# Substitutions in a nanobody designed against a YokE-like PH domain

The target is a YokE-like PH domain-containing protein from Bacillota.

Target sequence: MQVDINHPVIAISASLKFFQLQTVSGQLILLDDRIIFKSLETMQIGNIKETFLFTDIKSLKTGFSLSPFRITIMDHDGETWIFDQVHRKDAKKFVELYHAIT

Starting nanobody (VHH), numbered sequentially rather than by an antibody scheme: DVQLVESGGGLVQAGGSLRLSCAASGFTFSRKPMYWGRQAPGKGREWVSGIGTDPDSTAYASSVKGRFTISRDNAKNTLYLQMNNLKPEDTALYYCARNGGPWVDVDDAKYWGQGTQVTVSS

The two are predicted to dock like this:
Amino acid sequence: MQVDINHPVIAISASLKFFQLQTVSGQLILLDDRIIFKSLETMQIGNIKETFLFTDIKSLKTGFSLSPFRITIMDHDGETWIFDQVHRKDAKKFVELYHAIT
Amino acid sequence: DVQLVESGGGLVQAGGSLRLSCAASGFTFSRKPMYWGRQAPGKGREWVSGIGTDPDSTAYASSVKGRFTISRDNAKNTLYLQMNNLKPEDTALYYCARNGGPWVDVDDAKYWGQGTQVTVSS
Repeated sequence: MQVDINHPVIAISASLKFFQLQTVSGQLILLDDRIIFKSLETMQIGNIKETFLFTDIKSLKTGFSLSPFRITIMDHDGETWIFDQVHRKDAKKFVELYHAIT
Repeated sequence: DVQLVESGGGLVQAGGSLRLSCAASGFTFSRKPMYWGRQAPGKGREWVSGIGTDPDSTAYASSVKGRFTISRDNAKNTLYLQMNNLKPEDTALYYCARNGGPWVDVDDAKYWGQGTQVTVSS
């Protein structure tokens, strides 16, 4: 089944932690079978894209003690991607919709 | 066991080119972001370039952008760094790295190779 990134379940603003450079601002995009992060096209460090197939995700969680909130994706090797600067309502909705699909 | 082996370093005149390779084993290479770093004599480690699991997802330090190109061949478990228009300030030990988690500080790398020396003469 082809998925269309132009018609996501939800797309939210998030910043990916990326090396010793700055956090990378972009969108975290929920589709029917995967999550995609895409950096803003105006980022000077290059275009960053990561794809997380649902089958490769061990867990997806939101942080409760931080403001703004974060979303953490963990793979089956226990390694994590941290998406910071997520608005509280967006983080909650993203996680709720993810669990509804899976 | 995770193993990273760099090659392709050497002596080159300013303006020249080199291509570094990093052979990876002991993990699923295609599922891990990878990095090149370097360390000049008497200096700390400096991040040079990173590549995501998507080969088109690349980033560069400002000092090398436009001159260096990172790439990966997931079928060969190999990471590459094409270095063009080399300058004396590029002289360093170059190493590839995989951290214990993606997108973490290069100084906290758990897995890196022994490195390959690049020396650029003026």

All structures and outcomes described here are computational predictions, and none has been checked by experiment.

## Mutant 1

The binder substitutions are Ser57 to Asn and Thr58 to Ala in CDR2, and Trp103 to Phe in CDR3. Ser57 rests against target Ile48 and Lys49 and hydrogen-bonds to the latter's backbone; the other two only graze the target.

With these substitutions, the binder is predicted to grip the target worse than its parent, the starting design, which is kept. No reliable pose emerges, so the cause is unresolved.

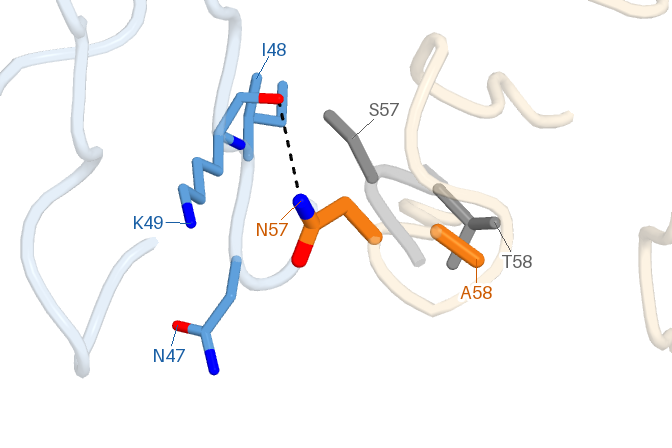
Ser57 to Asn and Thr58 to Ala near target Asn47, Ile48 and Lys49, with old side chains gray, new ones orange and target residues blue. Dashes in these pictures mark polar contacts in a single prediction; the text counts only contacts that most of the models share.

## Mutant 2

This mutant combines Lys32 to Thr, Thr53 to Lys, Ser57 to Asp and Gly100 to Asp. Lys32 forms salt bridges with target Asp75, Asp77 and Glu79, the last of which Gly100 brushes. Thr53 hydrogen-bonds to target Glu50, and Ser57 to the target Lys49 backbone.

In short, predicted binding is far worse, and the parent stands. The binding mode is uncertain, but removing a positive charge and adding a negative one beside an acidic patch plausibly contributes.

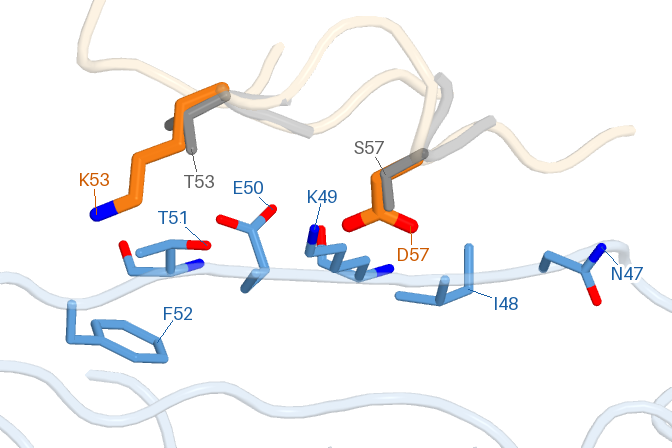
Ser57 to Asp and Thr53 to Lys, overlaid on the parent's pose, with target Lys49 and Glu50.

## Mutant 3

The substitutions are Gly52 to Lys, Ala59 to Leu, Asp105 to Gln and Asp107 to His. Gly52 lightly touches target Glu50, Ala59 sits against target Phe18, and neither CDR3 aspartate makes a lasting contact.

Due to these changes, the modelled interaction is severely undermined, and none is kept. The mutant cannot be placed reliably. Larger side chains at 52 and 59 may crowd the interface, although neither is isolated here.

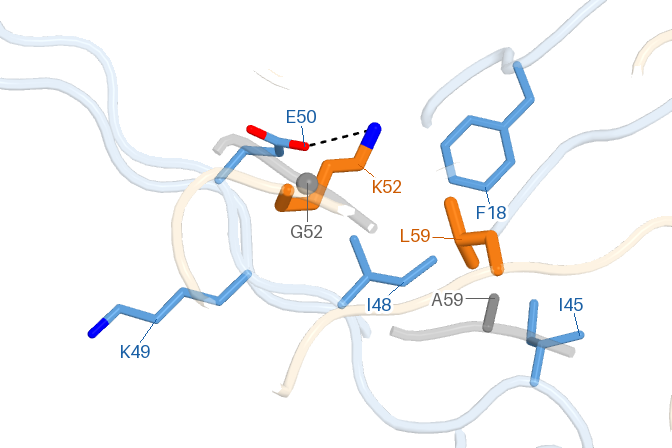
Ala59 to Leu and Gly52 to Lys near target Phe18, Ile48 and Glu50.

## Mutant 4

Arg31 to Met accompanies Gly52 to Glu and Trp103 to Phe. Arg31, in CDR1, forms a salt bridge with target Asp56. Gly52 skims target Glu50, and Trp103 skims target Leu16, Lys17 and Trp81.

The takeaway is that predicted binding deteriorates sharply, so the parent remains. There is no dependable pose, but methionine cannot keep the salt bridge, and Glu52 may repel target Glu50.

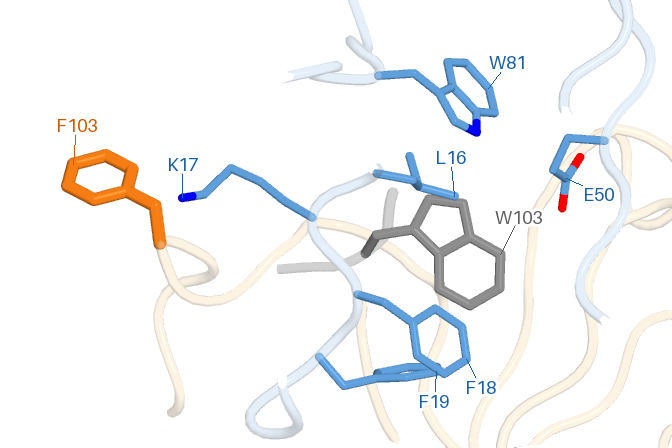
Trp103 to Phe, overlaid on the parent's pose, with target Leu16, Lys17 and Trp81.

## Mutant 5

Ser57 to Phe alone replaces the small polar side chain beside target Ile48 and Lys49 with an aromatic ring.

Given this substitution, the mutant is expected to fall short of the parent in binding, and it is dropped. Its placement is unclear. In this parent, the ring may not compensate for losing serine's hydroxyl.

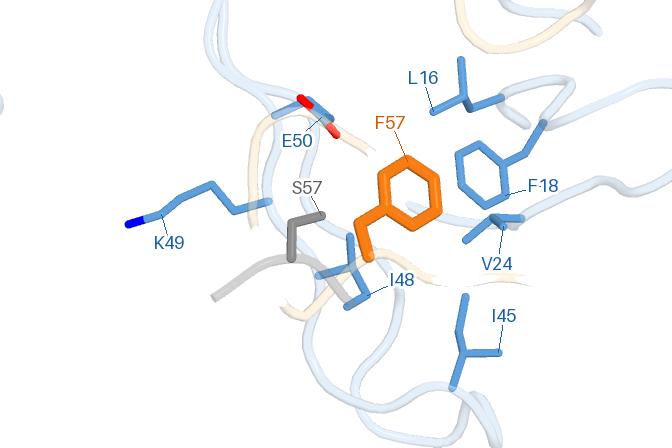
Ser57 to Phe among target Leu16, Phe18, Val24, Ile48 and Lys49.

## Mutant 6

Pro33 to Arg changes a CDR1 residue that lies against target Trp81.

With this substitution, the binder is predicted to grip the target better, and it becomes the parent. Arg33 contacts target Phe18, Phe19 and Trp81, forms a salt bridge with target Glu79, and hydrogen-bonds to the target backbone at Lys17, Phe18 and Thr80. Target Glu79 loses its salt bridge with binder Arg98 and its packing with binder Lys32. Arginine probably suits the site because its long stem can lie along aromatic rings while its charged tip reaches carboxylate and carbonyl oxygens.

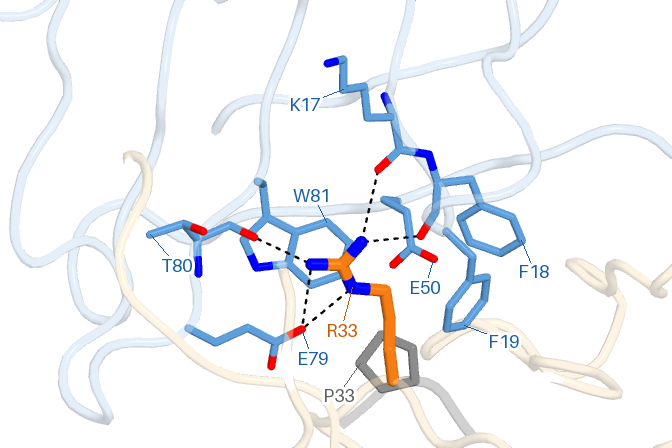
Pro33 to Arg with target Phe18, Phe19, Glu79 and Trp81.

## Mutant 7

Arg33 to Asn puts a short, neutral amide in place of the side chain spanning the target's aromatic residues and Glu79.

In brief, predicted binding is far worse, and Arg33 stays. The binder shifts, and Asn33 hydrogen-bonds to target Glu50 while binder Thr53 loses its bonds there. Binder Arg98 regains target Glu79, but this apparently cannot replace the reach and charge of Arg33.

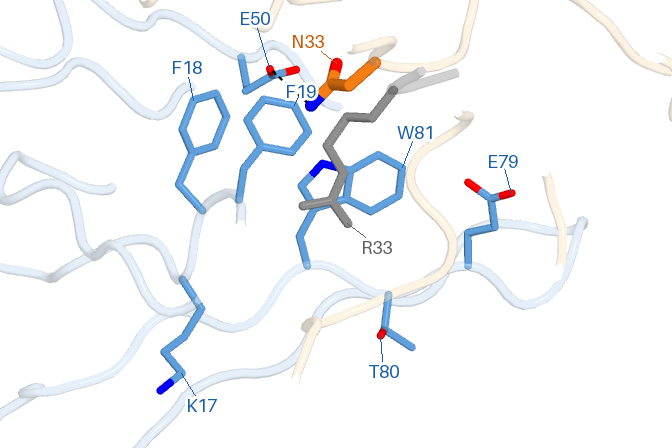
Arg33 to Asn with target Phe18, Glu50, Glu79 and Trp81.

## Mutant 8

This mutant carries Gly50 to Tyr, Ser57 to Phe, Ala59 to Ile and Trp103 to Tyr. Gly50 grazes target Phe19, Ser57 contacts target Phe18, Ile48 and Lys49, and Ala59 meets target Phe18, Phe19 and Gln22. Trp103 has no stable partner.

Under these substitutions, the strength of the modelled interaction is essentially undisturbed, and the parent is retained. In a shifted pose, Tyr50 reaches target Phe18, Glu50 and Trp81, Phe57 meets a patch including target Leu16, Phe18 and Val24, and Tyr103 touches target Lys17 and Ile82. Losses, including the salt bridge from binder Lys32 to target Asp75, may offset the added packing.

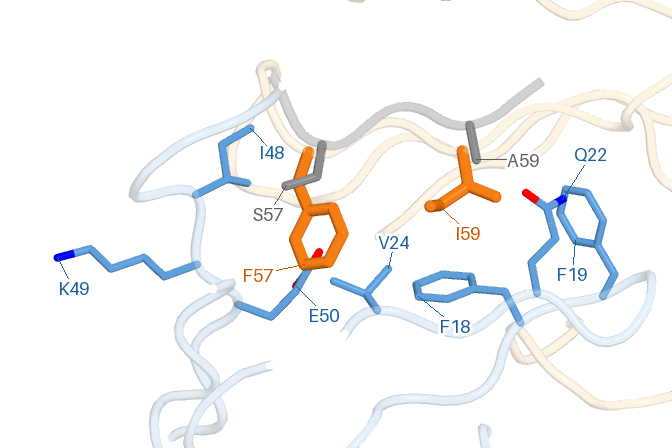
Ser57 to Phe and Ala59 to Ile with target Phe18, Phe19, Val24 and Ile48.

## Mutant 9

Arg33 to Asn is combined with Asp54 to Glu, Thr58 to Ala and Trp103 to Phe. Only Arg33 is closely engaged, around target Glu79 and Trp81; Asp54 and Thr58 make glancing contacts.

The upshot is that predicted binding deteriorates greatly, leaving the parent in place. No clear pose is found. Replacing Arg33 is the likely cause, since mutant 7 shows a similar loss from that substitution alone.

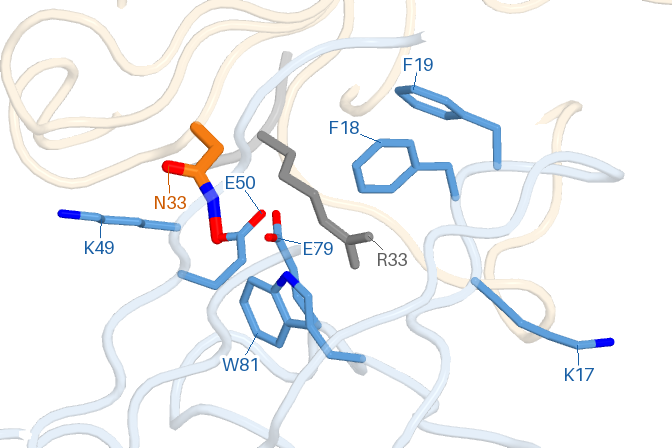
Arg33 to Asn near target Phe19, Glu50, Glu79 and Trp81.

## Mutant 10

Gly52 to Thr adds a small branched side chain where CDR2 only brushes target Phe18 and Glu50.

Given this substitution, the mutant is expected to roughly equal the parent in binding, and it is not adopted. Thr52 presses against target Glu50, but binder Thr53 loses its backbone hydrogen bond to that residue, and Arg33 its bond to target Phe18. The gain and losses appear to cancel.

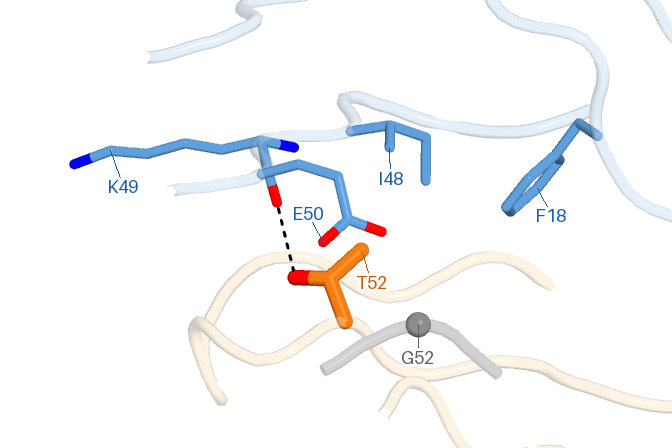
Gly52 to Thr beside target Phe18 and Glu50.

## Mutant 11

The substitutions are Gly50 to Leu, Ser57 to Trp and Lys110 to Arg. Gly50 lies near target Phe19, Ser57 contacts target Phe18, Ile48 and Lys49, and Lys110 has no persistent contact.

With these changes, the binder is predicted to grip the target far worse, and they are discarded. The geometry is unresolved, although two enlarged CDR2 side chains may fit poorly together.

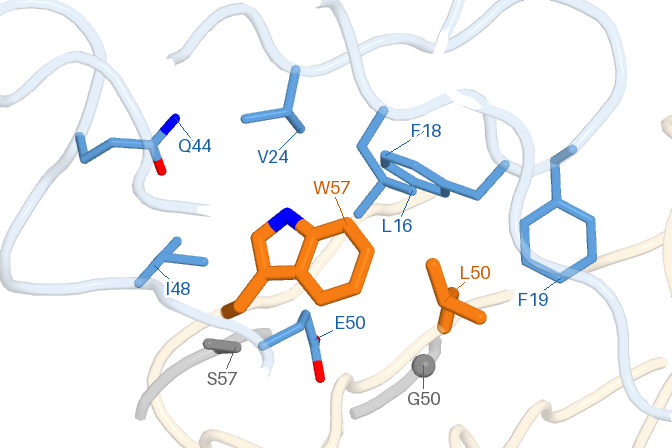
Ser57 to Trp and Gly50 to Leu with target Leu16, Phe18, Phe19 and Val24.

## Mutant 12

This mutant joins Arg31 to Lys, Met34 to Arg, Gly52 to Asn and Asp107 to Arg. Arg31 pairs with target Asp56, Met34 grazes target Phe19, Gly52 grazes target Phe18 and Glu50, and Asp107 has no regular partner.

Put briefly, predicted binding is far worse, and the parent is unchanged. No trustworthy contacts explain this. Position 34 usually faces the nanobody core, so a charge there could disturb CDR1.

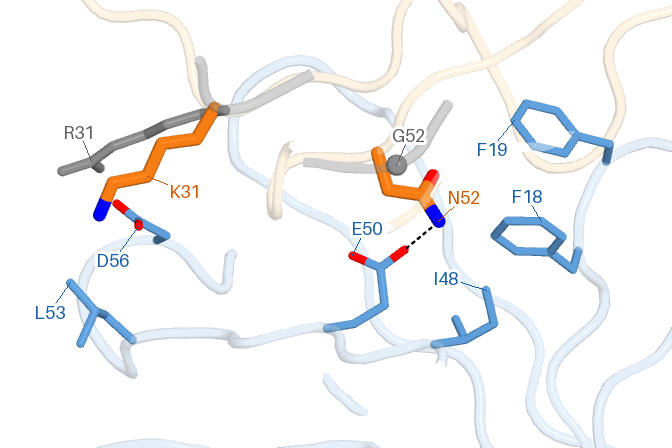
Gly52 to Asn and Arg31 to Lys with target Phe18, Glu50 and Asp56.

## Mutant 13

Arg33 to Asn comes with Ser57 to Asp and Trp103 to Phe. Arg33 engages target Glu79 and the neighbouring rings, Ser57 bonds to the target Lys49 backbone, and Trp103 makes no lasting contact.

Due to these substitutions, the computed interaction is strongly undermined, and the parent is kept. The model settles on no pose, but the result matches the other Asn33 mutants, again implicating the loss of arginine.

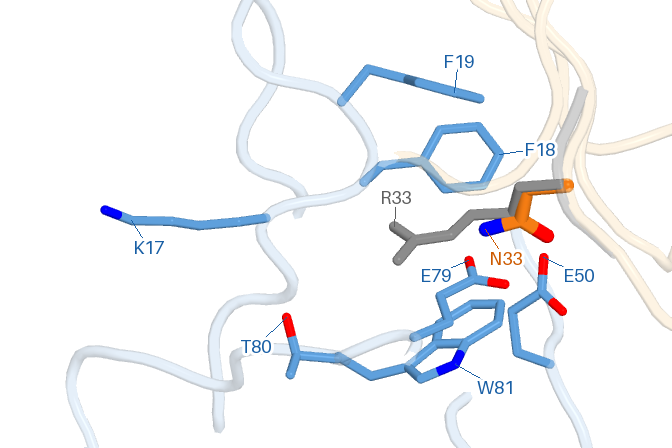
Arg33 to Asn, overlaid on the parent's pose, with target Phe18, Glu79 and Trp81.

## Mutant 14

The substitutions are Arg33 to Met, Asp54 to Asn, Gly101 to Glu and Pro102 to Lys. Arg33 bridges to target Glu79, whereas Asp54 merely skims target Lys49 and Glu50, and both CDR3 residues skim target Thr80.

The takeaway is that predicted binding deteriorates, so none carries forward. The binder repositions, with Met33 against target Leu16, Phe18, Glu50 and Trp81, and the Glu101 backbone bonded to target Thr80. Methionine preserves packing without arginine's polar bonds, which suggests those bonds matter, although the other substitutions may contribute.

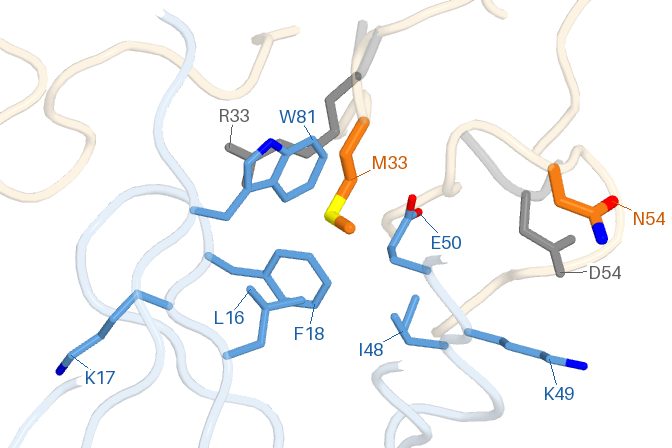
Arg33 to Met and Asp54 to Asn with target Phe18, Lys49, Glu50 and Trp81.

## Mutant 15

This mutant has Arg31 to Asn, Arg33 to Ile, Asp54 to Glu and Ala59 to Gln. The arginines pair with target Asp56 and Glu79, respectively. Asp54 brushes target Lys49, and Ala59 lies against target Phe18, Phe19 and Gln22.

Given these substitutions, the mutant is expected to fall far short of the parent in binding, and it is set aside. No convincing pose results; removing both arginine salt bridges is a plausible cause.

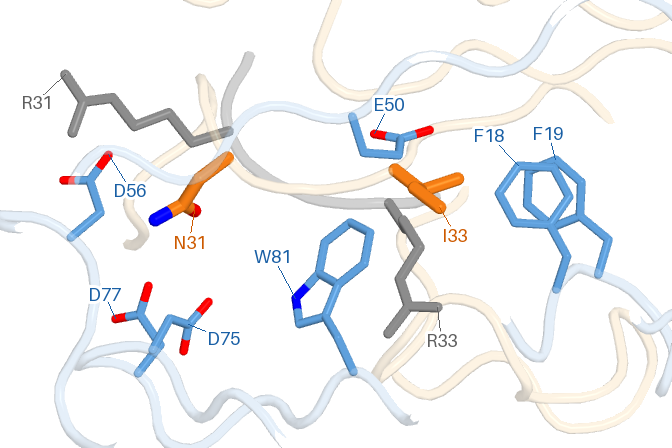
Arg33 to Ile and Arg31 to Asn with target Phe18, Phe19, Asp56 and Trp81.

## Mutant 16

Asp54 to Glu is combined with Ser57 to Phe and Val104 to Ile. Asp54 lightly touches target Lys49 and Glu50, Ser57 contacts target Phe18, Ile48 and Lys49, and Val104 has no consistent contact.

With these substitutions, the binder is predicted to grip the target better, and it becomes the parent. Phe57 nestles against target Leu16, Phe18, Val24 and Lys49. That lysine also packs with Glu54 and gains a salt bridge to binder Asp56, while Ile104 just reaches target Gln20. Covering the hydrophobic patch probably helps, but Phe57 alone is unfavourable in mutant 5, so any benefit seems to depend on Arg33 or the accompanying substitutions.

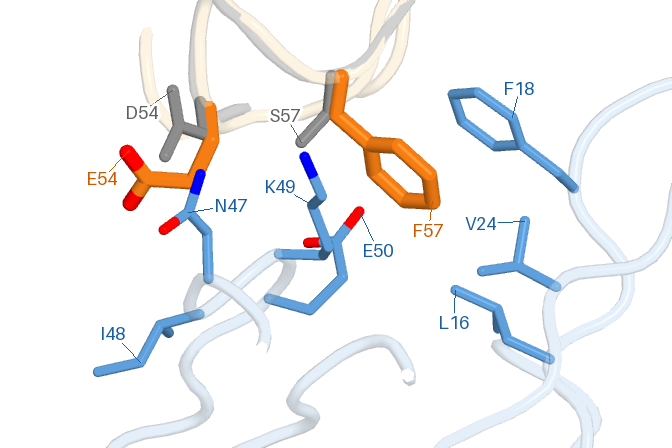
Ser57 to Phe and Asp54 to Glu with target Leu16, Phe18, Val24 and Lys49.

## Mutant 17

Tyr35 to Ala removes a CDR1 ring that rests on target Phe19.

In a word, the predicted effect is neutral, and the parent keeps Tyr35. Ala35 makes no stable contact, but binder Tyr60, Pro102 and Lys110 gain contacts with target Gln22, Lys17 and Asp77, respectively, which may compensate.

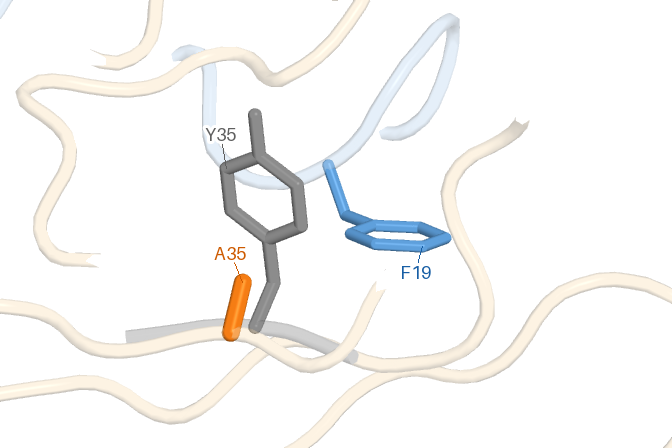
Tyr35 to Ala beside target Phe19.

## Mutant 18

Tyr35 to Ala is joined by three CDR3 substitutions: Arg98 to Thr, Pro102 to Leu and Trp103 to Phe. Tyr35 contacts target Phe19, Arg98 grazes target Asp77, Pro102 rests on target Thr80, and Trp103 lacks a steady partner.

Due to these substitutions, the modelled interaction is reinforced, and all four are kept. Leu102 lies against target Lys17 and Phe18, Phe103 covers target Phe19, and both hydrogen-bond through their backbones to target Gln20. Binder Asn99 and Gly101 gain hydrogen bonds to target Asp77 and Glu79, respectively. Replacing proline frees a backbone NH and may let the loop settle closer, though no substitution can be credited individually.

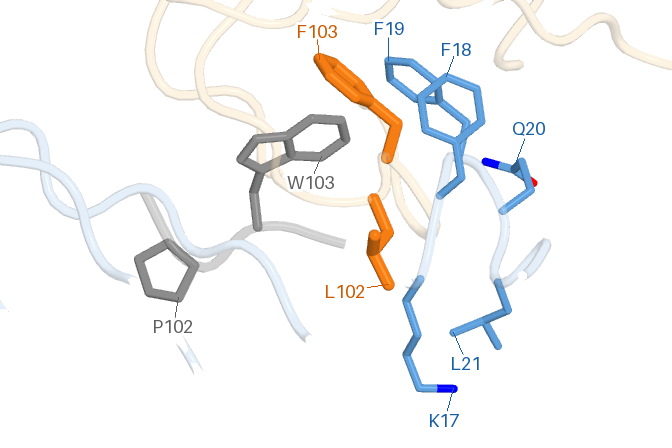
Pro102 to Leu and Trp103 to Phe, with the earlier binder overlaid on the mutant's pose, beside target Lys17, Phe18, Phe19 and Gln20.

## The best design and what the target favours

Mutant 18 is the best design overall. It is predicted to bind far better than the starting nanobody, although its interface is modelled with only moderate confidence. It carries Pro33 to Arg, Tyr35 to Ala, Asp54 to Glu, Ser57 to Phe, Arg98 to Thr, Pro102 to Leu, Trp103 to Phe and Val104 to Ile.

Final sequence: DVQLVESGGGLVQAGGSLRLSCAASGFTFSRKRMAWGRQAPGKGREWVSGIGTEPDFTAYASSVKGRFTISRDNAKNTLYLQMNNLKPEDTALYYCATNGGLFIDVDDAKYWGQGTQVTVSS

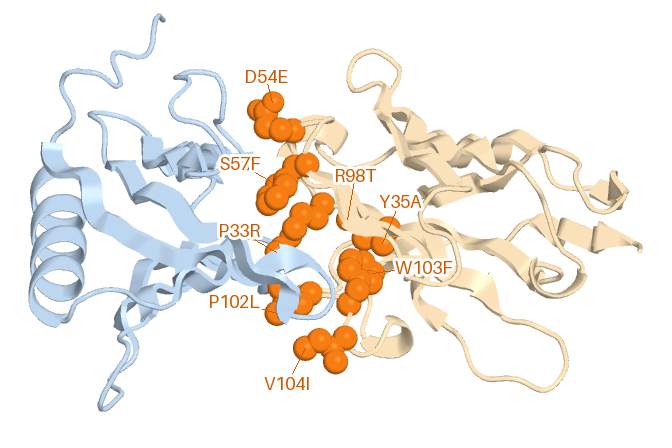
The final complex, with the target pale blue, the binder pale orange and side chains that differ from the start as orange spheres.

The predictions favour a positively charged CDR1: Arg31 facing target Asp56, Lys32 facing target Asp75, Asp77 and Glu79, and Arg33 linking target Glu79 with target Phe19 and Trp81. Arg33 has the clearest support, being the only gain isolated by a single substitution.

In CDR2, they favour a hydrogen-bonding Thr53 at target Glu50, acidic residues at binder positions 54 and 56 around target Lys49, and, in that setting, Phe57 over target Leu16, Phe18 and Val24. In CDR3, they favour hydrophobic residues at 102 to 104 along target Lys17 to Leu21, with backbone groups free to bond to target Gln20. Binder Trp47 and Ala59 complete the packing around target Phe19, while the ring at 35 appears dispensable.

The predictions argue against replacing Arg33 with a neutral residue. Less certainly, because these changes occur only in combinations, they disfavour removing the charges at 31 and 32, placing Lys, Glu or Asn at 52, and placing Asn, Asp or Trp at 57. Added bulk does not reliably improve predicted binding, since new contacts can come at the expense of existing ones.